Side-chain replacements in a minibinder against a PEP-CTERM protein

The target was a PEP-CTERM sorting domain-containing protein from Betaproteobacteria, with the sequence: MKHFKTLLAAAALAATAGAHAAGSILVSEPGSDPFTIETGIFNGSSYDIQSLTFDFSGILGLDGGNLVIDGSPLAVSTPAGTTATFFGSGAVFGFNFAGFDTFKVVTFKWDPDTTLDSDYGATGLDFLNATVTAVTSGGTFTGKFAQVVGTPDVVASLSPVPEPATWAMFACGLGVAGVVAARRRSTQA

The starting design was a 65-residue minibinder: QEEEELEEQFDQAILMAYEVFRQFRETGELPELDEDIRAALEKYGVSEELFERFKAALKETYASQ

Modelled complex:
Amino acid sequence: MKHFKTLLAAAALAATAGAHAAGSILVSEPGSDPFTIETGIFNGSSYDIQSLTFDFSGILGLDGGNLVIDGSPLAVSTPAGTTATFFGSGAVFGFNFAGFDTFKVVTFKWDPDTTLDSDYGATGLDFLNATVTAVTSGGTFTGKFAQVVGTPDVVASLSPVPEPATWAMFACGLGVAGVVAARRRSTQA
Amino acid sequence: QEEEELEEQFDQAILMAYEVFRQFRETGELPELDEDIRAALEKYGVSEELFERFKAALKETYASQ
């Protein structure tokens, strides 16, 4: 039951704020070996994940080099009916998927380096603020790695990116009026 | 500060999934649904079904490989 404390300490369930099965794409990096990181991708959404991209651009190691993947994944584990095809290199890489539907998990092992040191060992906290983007049958989801409180690990909780119509409304100057209205509604809520 | 608190309350299902994954990775064992975990799930609105389904999904991924 020791893990119960971590669940409680992570505190409150904004996931129930209805994010929701649709927004629940977890990318977890529990790191204990800086040369062999194991990352898990959980599809808690009601959509198929078609691709997922990690973007470490501007995420620097202690040596000032940008974090990168060394070559390609050391191992990829997929459930029956799911395939994962690695793409990319360096700071921007990911997978194309088939059959990665609701409540499936894909995990992979990889060796992080920096652009300045191919023997650099990185752990979960070194990945803070890196962006993860998933293209799904229900749209694009994105999030950033954040620390799991009390641990050296990070998770990225992915949520829907606004649709093009939302961006068009924002771009047409309604954004200013919408911000004012949203602040007023926020105080009323 | 209030937005940060709401965001921390935001993804308990995701943090539950992380903790299950971490334990399984470290020990090879999945947490059993006991009274303490049930109480946490209920308090934070995470379904017991979701908890059990994530455990099954993890087991399938490693058993299939």

All structures and changes in binding described here were computed, and none was checked by experiment.

The first variant combined E19S in helix 1 with D34I in a loop, and predicted affinity fell sharply relative to its parent, the starting design. Neither original residue had a lasting contact with the target, and the variant could not be placed reliably, so the contacts did not explain the loss. Both replacements removed a negative charge, and D34I may also have left a hydrophobic side chain exposed to water.

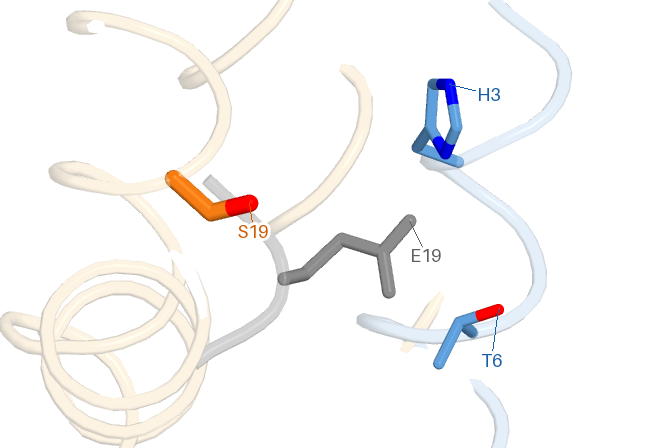
E19S laid onto the parent's pose near target H3 and T6, with the old side chain in gray, the new one in orange and target residues in blue. These views use one predicted model apiece and draw its polar contacts as dashes; the text counts only contacts that most of the models share.

Y44H in helix 2, together with T61I and Y62F in helix 3, also lowered predicted affinity greatly. In the parent, binder Y44 rested on target A12, T61 hydrogen-bonded to the backbone of target V105, and Y62 hydrogen-bonded to target E38 and T107. Isoleucine and phenylalanine lack the hydroxyl groups of the residues they replaced, making lost hydrogen bonds a plausible cause, although no dependable model of the complex was obtained.

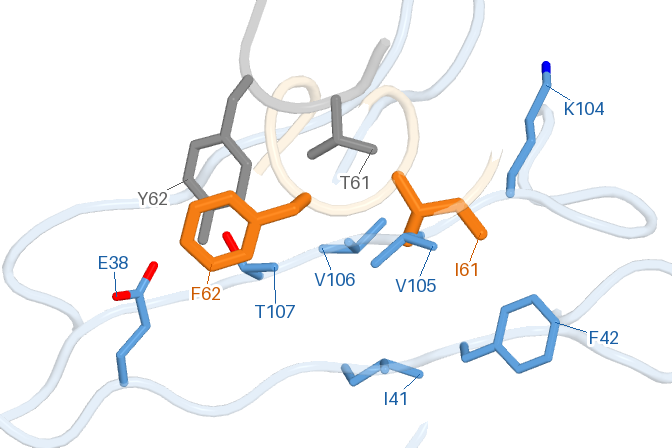
T61I and Y62F overlaid on the parent's pose, beside target E38, V105 and T107.

Predicted affinity dropped steeply with E7D, Q9N and F21L, all in helix 1. Of the original residues, only F21 engaged the target steadily, lying across its strand residues E38, T39, G40 and T107. Leucine may have covered this surface less well than a flat ring, but the variant's position was uncertain, and the aspartate and asparagine could also have weakened the helix.

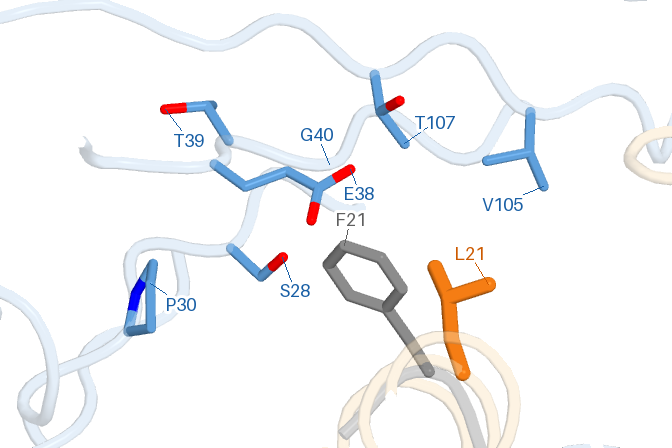
F21L with target E38, T39, G40 and T107.

The helix 1 pair D11F and Q23N brought a large fall in predicted affinity. Binder D11 had only grazed target A15, and Q23 had no regular partner. With no trustworthy pose for the variant, the contacts offered little explanation, although trading a small acid for a bulky ring was much the greater chemical change.

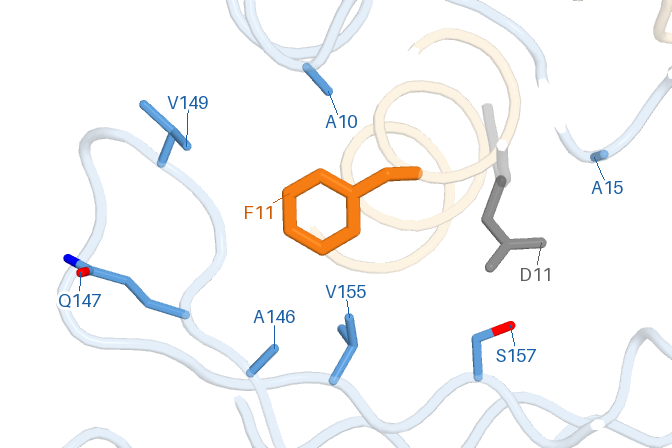
D11F superimposed on the parent's pose, near target A15, V155 and S157.

When F21N in helix 1 was combined with F54M in helix 3, predicted affinity fell far below that of the parent. Both rings had lain against target strands, F21 around target G40 and F54 against target F42 and V105. A small polar amide and a flexible thioether probably supplied less hydrophobic packing, but no bound arrangement was established and their effects could not be separated.

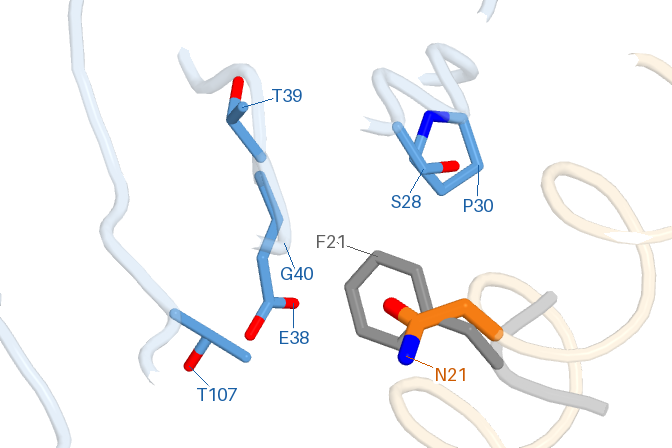
F21N laid onto the parent's pose, facing target E38, G40 and T107.

A variant carrying E7M, F10Y and F21L in helix 1 likewise lost much of its predicted affinity. Binder E7 had made no stable contact and F10 only brushed target S157, so the clearest thing at stake was again the packing of F21. The variant could not be positioned with confidence. The recurrence of F21L cast suspicion on it, though it was accompanied by other replacements both times.

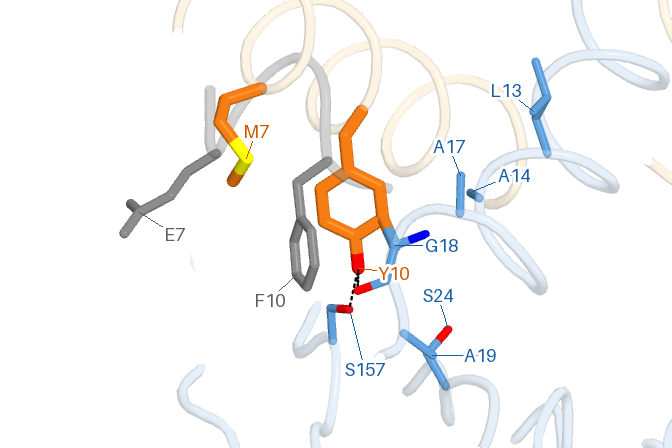
F10Y and E7M near target A17, A19, S24 and S157.

F10L in helix 1 and Y62L in helix 3 reduced predicted affinity substantially. The first altered only a glancing contact with target S157. The second removed a ring that lay against target T107, along with the hydroxyl available to bond with target E38 and T107. That seemed the likelier cost, although the modelled complex was too uncertain to show it.

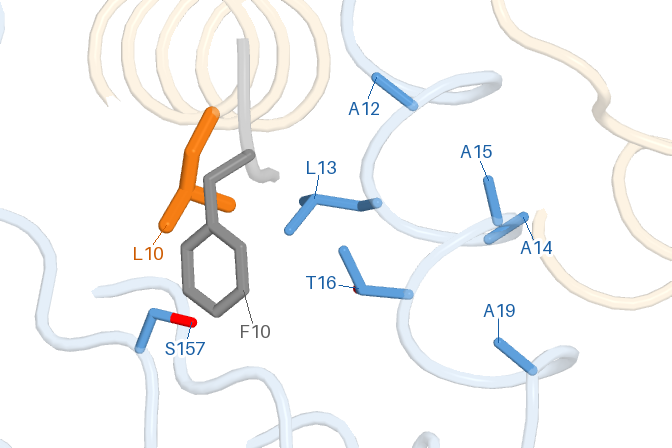
F10L beside target A15, A19 and S157.

With E7Y, F10V and F21M in helix 1, predicted affinity rose sharply. The binder shifted on the target. Where E7 had lacked a steady partner, Y7 lay against target A22, S45, S46, T102 and F103, while V10 exchanged the light touch of F10 on target S157 for packing against target S24, L26 and G44. M21 kept contact with target G40 and reached P30, giving up E38, T39 and T107. Binder L6 and A57 also gained contacts with target F103 and K104, respectively.

Tyrosine plausibly suited a patch that mixed small polar residues with an aromatic one, and the compact valine may have let the helix settle closer. No single replacement could be credited, and all three were carried forward in the new parent.

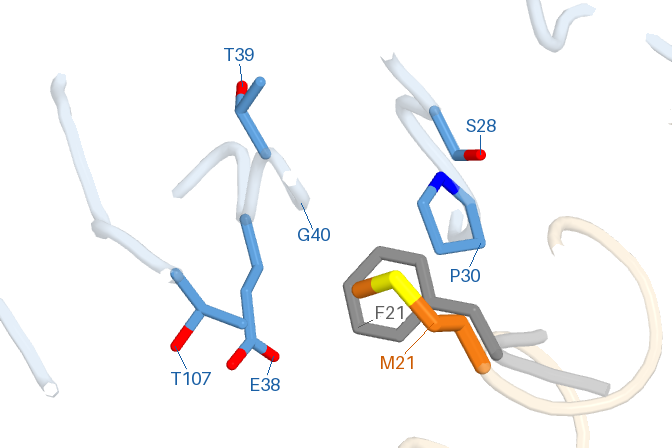
F21M among target P30, E38, G40 and T107.

On this parent, D11E in helix 1 and L58I in helix 3 caused a steep decline in predicted affinity. Binder D11 had been hydrogen-bonded to target S157 in the shifted pose, whereas L58 only skimmed target V105 and T107. Glutamate kept the charge but may have been too long to make the same bond. The variant gave no reliable pose in which to check this.

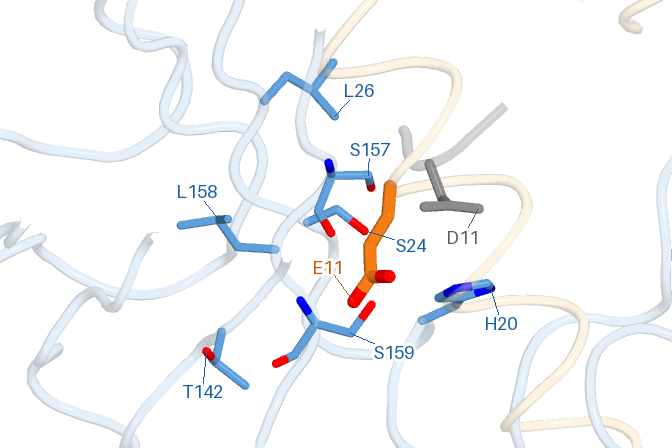
D11E overlaid on the parent's pose, with target S24, L26 and S157.

Pairing F24K in helix 1 with L58I also sent predicted affinity far down. Position 24 had no persistent target contact before or after, and I58 retained only a faint touch on target V105. Nevertheless, the binder moved: V10 left target S24 and L26 for F103, and D11 lost its bond to target S157, instead meeting target A19 and the backbone of H20. The replacements may have disturbed the binder's own packing and so changed how helix 1 was presented.

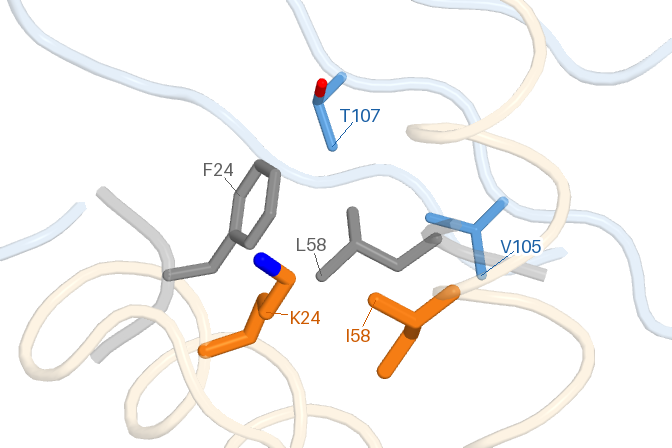
L58I and F24K, shown with target V105 and T107.

Predicted affinity rose with I14L in helix 1 and F54Y in helix 3. L14 kept the contacts of isoleucine with target L26 and V155 and added A156 and S157, suggesting that a side chain branched farther from the backbone fitted these strands better. Y54 preserved the aromatic packing against target F42 and V105. Elsewhere, binder R25, L50 and Y62 gained packing against target P30, F42 and E38, respectively, while Y62 lost its bond to target T107 and S64 lost its contacts with target P79 and A80. The share of each replacement was unknown, and both were retained in the next parent.

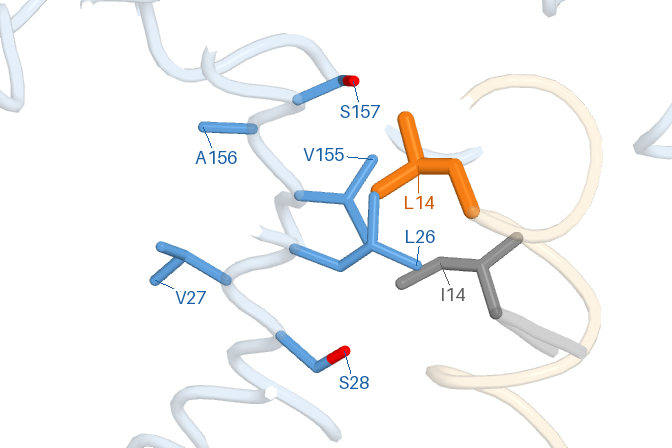
I14L against target L26, V155, A156 and S157.

The helix 1 replacements D11E, Y18R and F24K produced a large drop in predicted affinity. In the parent, Y18 had spanned target S28, P30, V148, D153 and V155 and hydrogen-bonded to D153. Arginine could in principle pair with that aspartate, but would be a poor substitute for a ring against proline and valine. The bond from binder D11 to target S157 was also at risk, and no convincing pose emerged to distinguish these explanations.

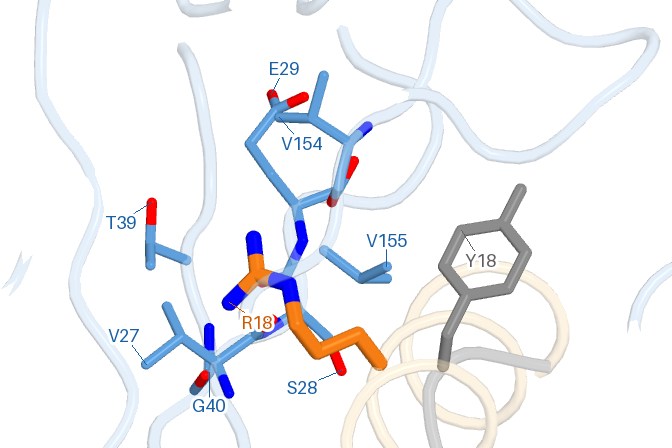
Y18R superimposed on the parent's pose, near target S28, E29 and V155.

Combined instead with L41M in helix 2, Y18R again gave far lower predicted affinity. Binder L41 had no consistent contact with the target, and the variant's placement was unresolved. The result strengthened the inference that the broad packing of Y18 mattered, without excluding an effect of M41 within the binder.

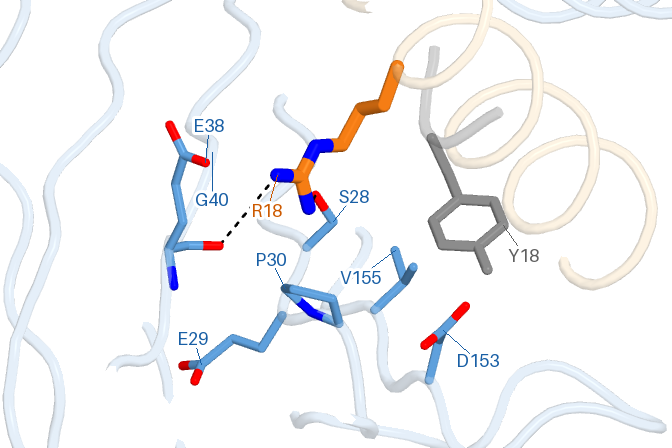
Y18R with target S28, P30, D153 and V155.

D11E and F24K, with Y18 left intact, were enough to cut predicted affinity heavily. E11 made no bond to target S157 and merely grazed target A15, while K24 remained without a steady partner. Binder Y7 lost its packing against target A22, S45 and S46. New contacts from binder R25, L58 and T61 to target S32, V105 and P79, respectively, apparently did not make up for the loosening of the early part of helix 1.

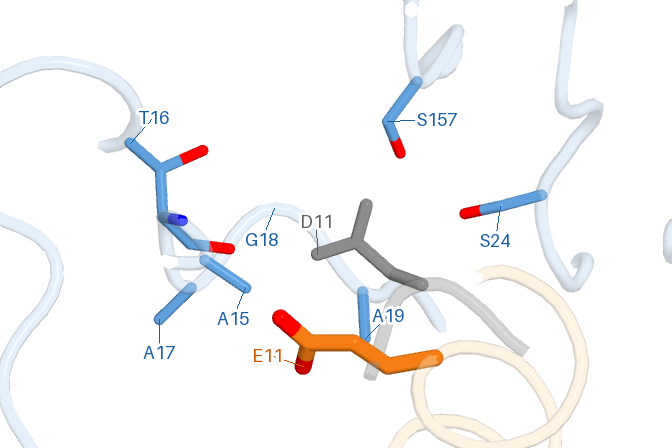
D11E near target A15, S24 and S157.

A marked fall in predicted affinity followed L58I and S64N in helix 3. Locally, little changed: position 58 still lightly touched target V105, and N64 kept the serine's hydrogen bond to the backbone of target T78. The losses lay elsewhere, as binder M21, R25 and Q65 ceased to pack against target E38, P30 and S77, respectively. Every variant containing L58I had fared poorly, perhaps because a beta-branched residue sat badly in this helix, but it was never tested alone.

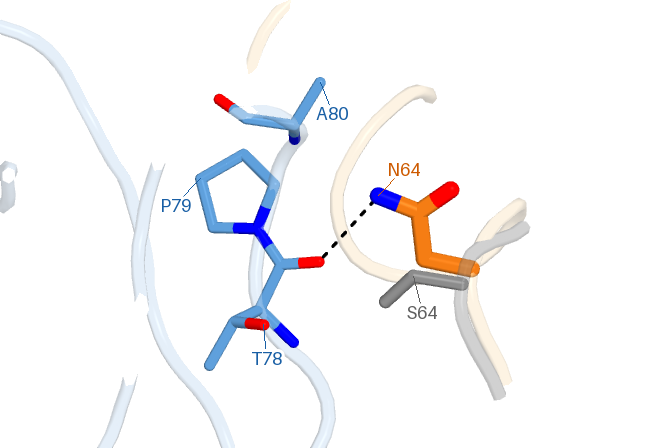
S64N alongside target T78, P79 and A80.

L15M and E19V in helix 1 left predicted affinity far below the parent's. Both new residues actually touched more of the target: M15 added target A15, L26 and V155 to A11 and V148, and V19 added target L8 to F4 and L7. Binder D11 also gained a bond to target S24, and L14 and A17 gained packing against target G44 and F42. However, binder Y7 lost target S45 and T102, and V10 lost target S24. The added contacts may have come at the expense of a better fit nearby, or the charge of E19 may have mattered.

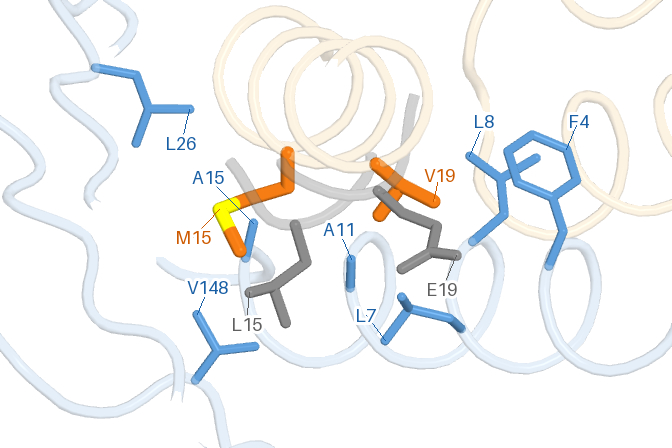
L15M and E19V with target F4, L7, L8, A11 and V148.

The best design overall carried E7Y, F10V, I14L, F21M and F54Y. Its predicted affinity was far above that of the starting design, and its interface was modelled with confidence. Its sequence was: QEEEELYEQVDQALLMAYEVMRQFRETGELPELDEDIRAALEKYGVSEELFERYKAALKETYASQ

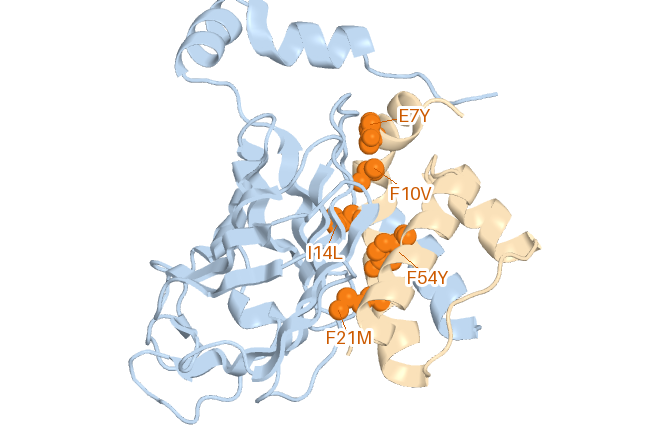
The whole final complex, with the target in pale blue, the binder in pale orange and side chains that differ from the start as orange spheres.

Taken together, the predictions favored a binder whose helix 1 followed the target's strands and adjoining loops with side chains of well-matched size. This meant tyrosine at position 7 against target S45, S46 and F103, a compact hydrophobic residue at 10 and leucine at 14 against target L26, and a short acid at 11 to bond with target S157. Farther along, they favored tyrosine at 18 to cover target P30, V148 and V155 while bonding to D153, and accommodated methionine at 21 over target G40, next to a salt bridge from binder R25 to target E38.

On helix 3, the favored design placed an aromatic ring at 54 against target F42 and V105, with hydroxyl-bearing T61 and Y62 bonding to the target's V105 backbone and E38. Binder I37, A40 and Y44 in helix 2 met the target's N-terminal helix, where binder D34 paired with target K5. The predictions disfavored variants that enlarged D11, put arginine at 18 or leucine or asparagine at 21, removed the hydroxyl of Y62, or introduced F24K or L58I despite their scant target contact. Because replacements were always made in groups, these preferences were inferences, and adding hydrophobic contacts did not by itself ensure higher predicted affinity.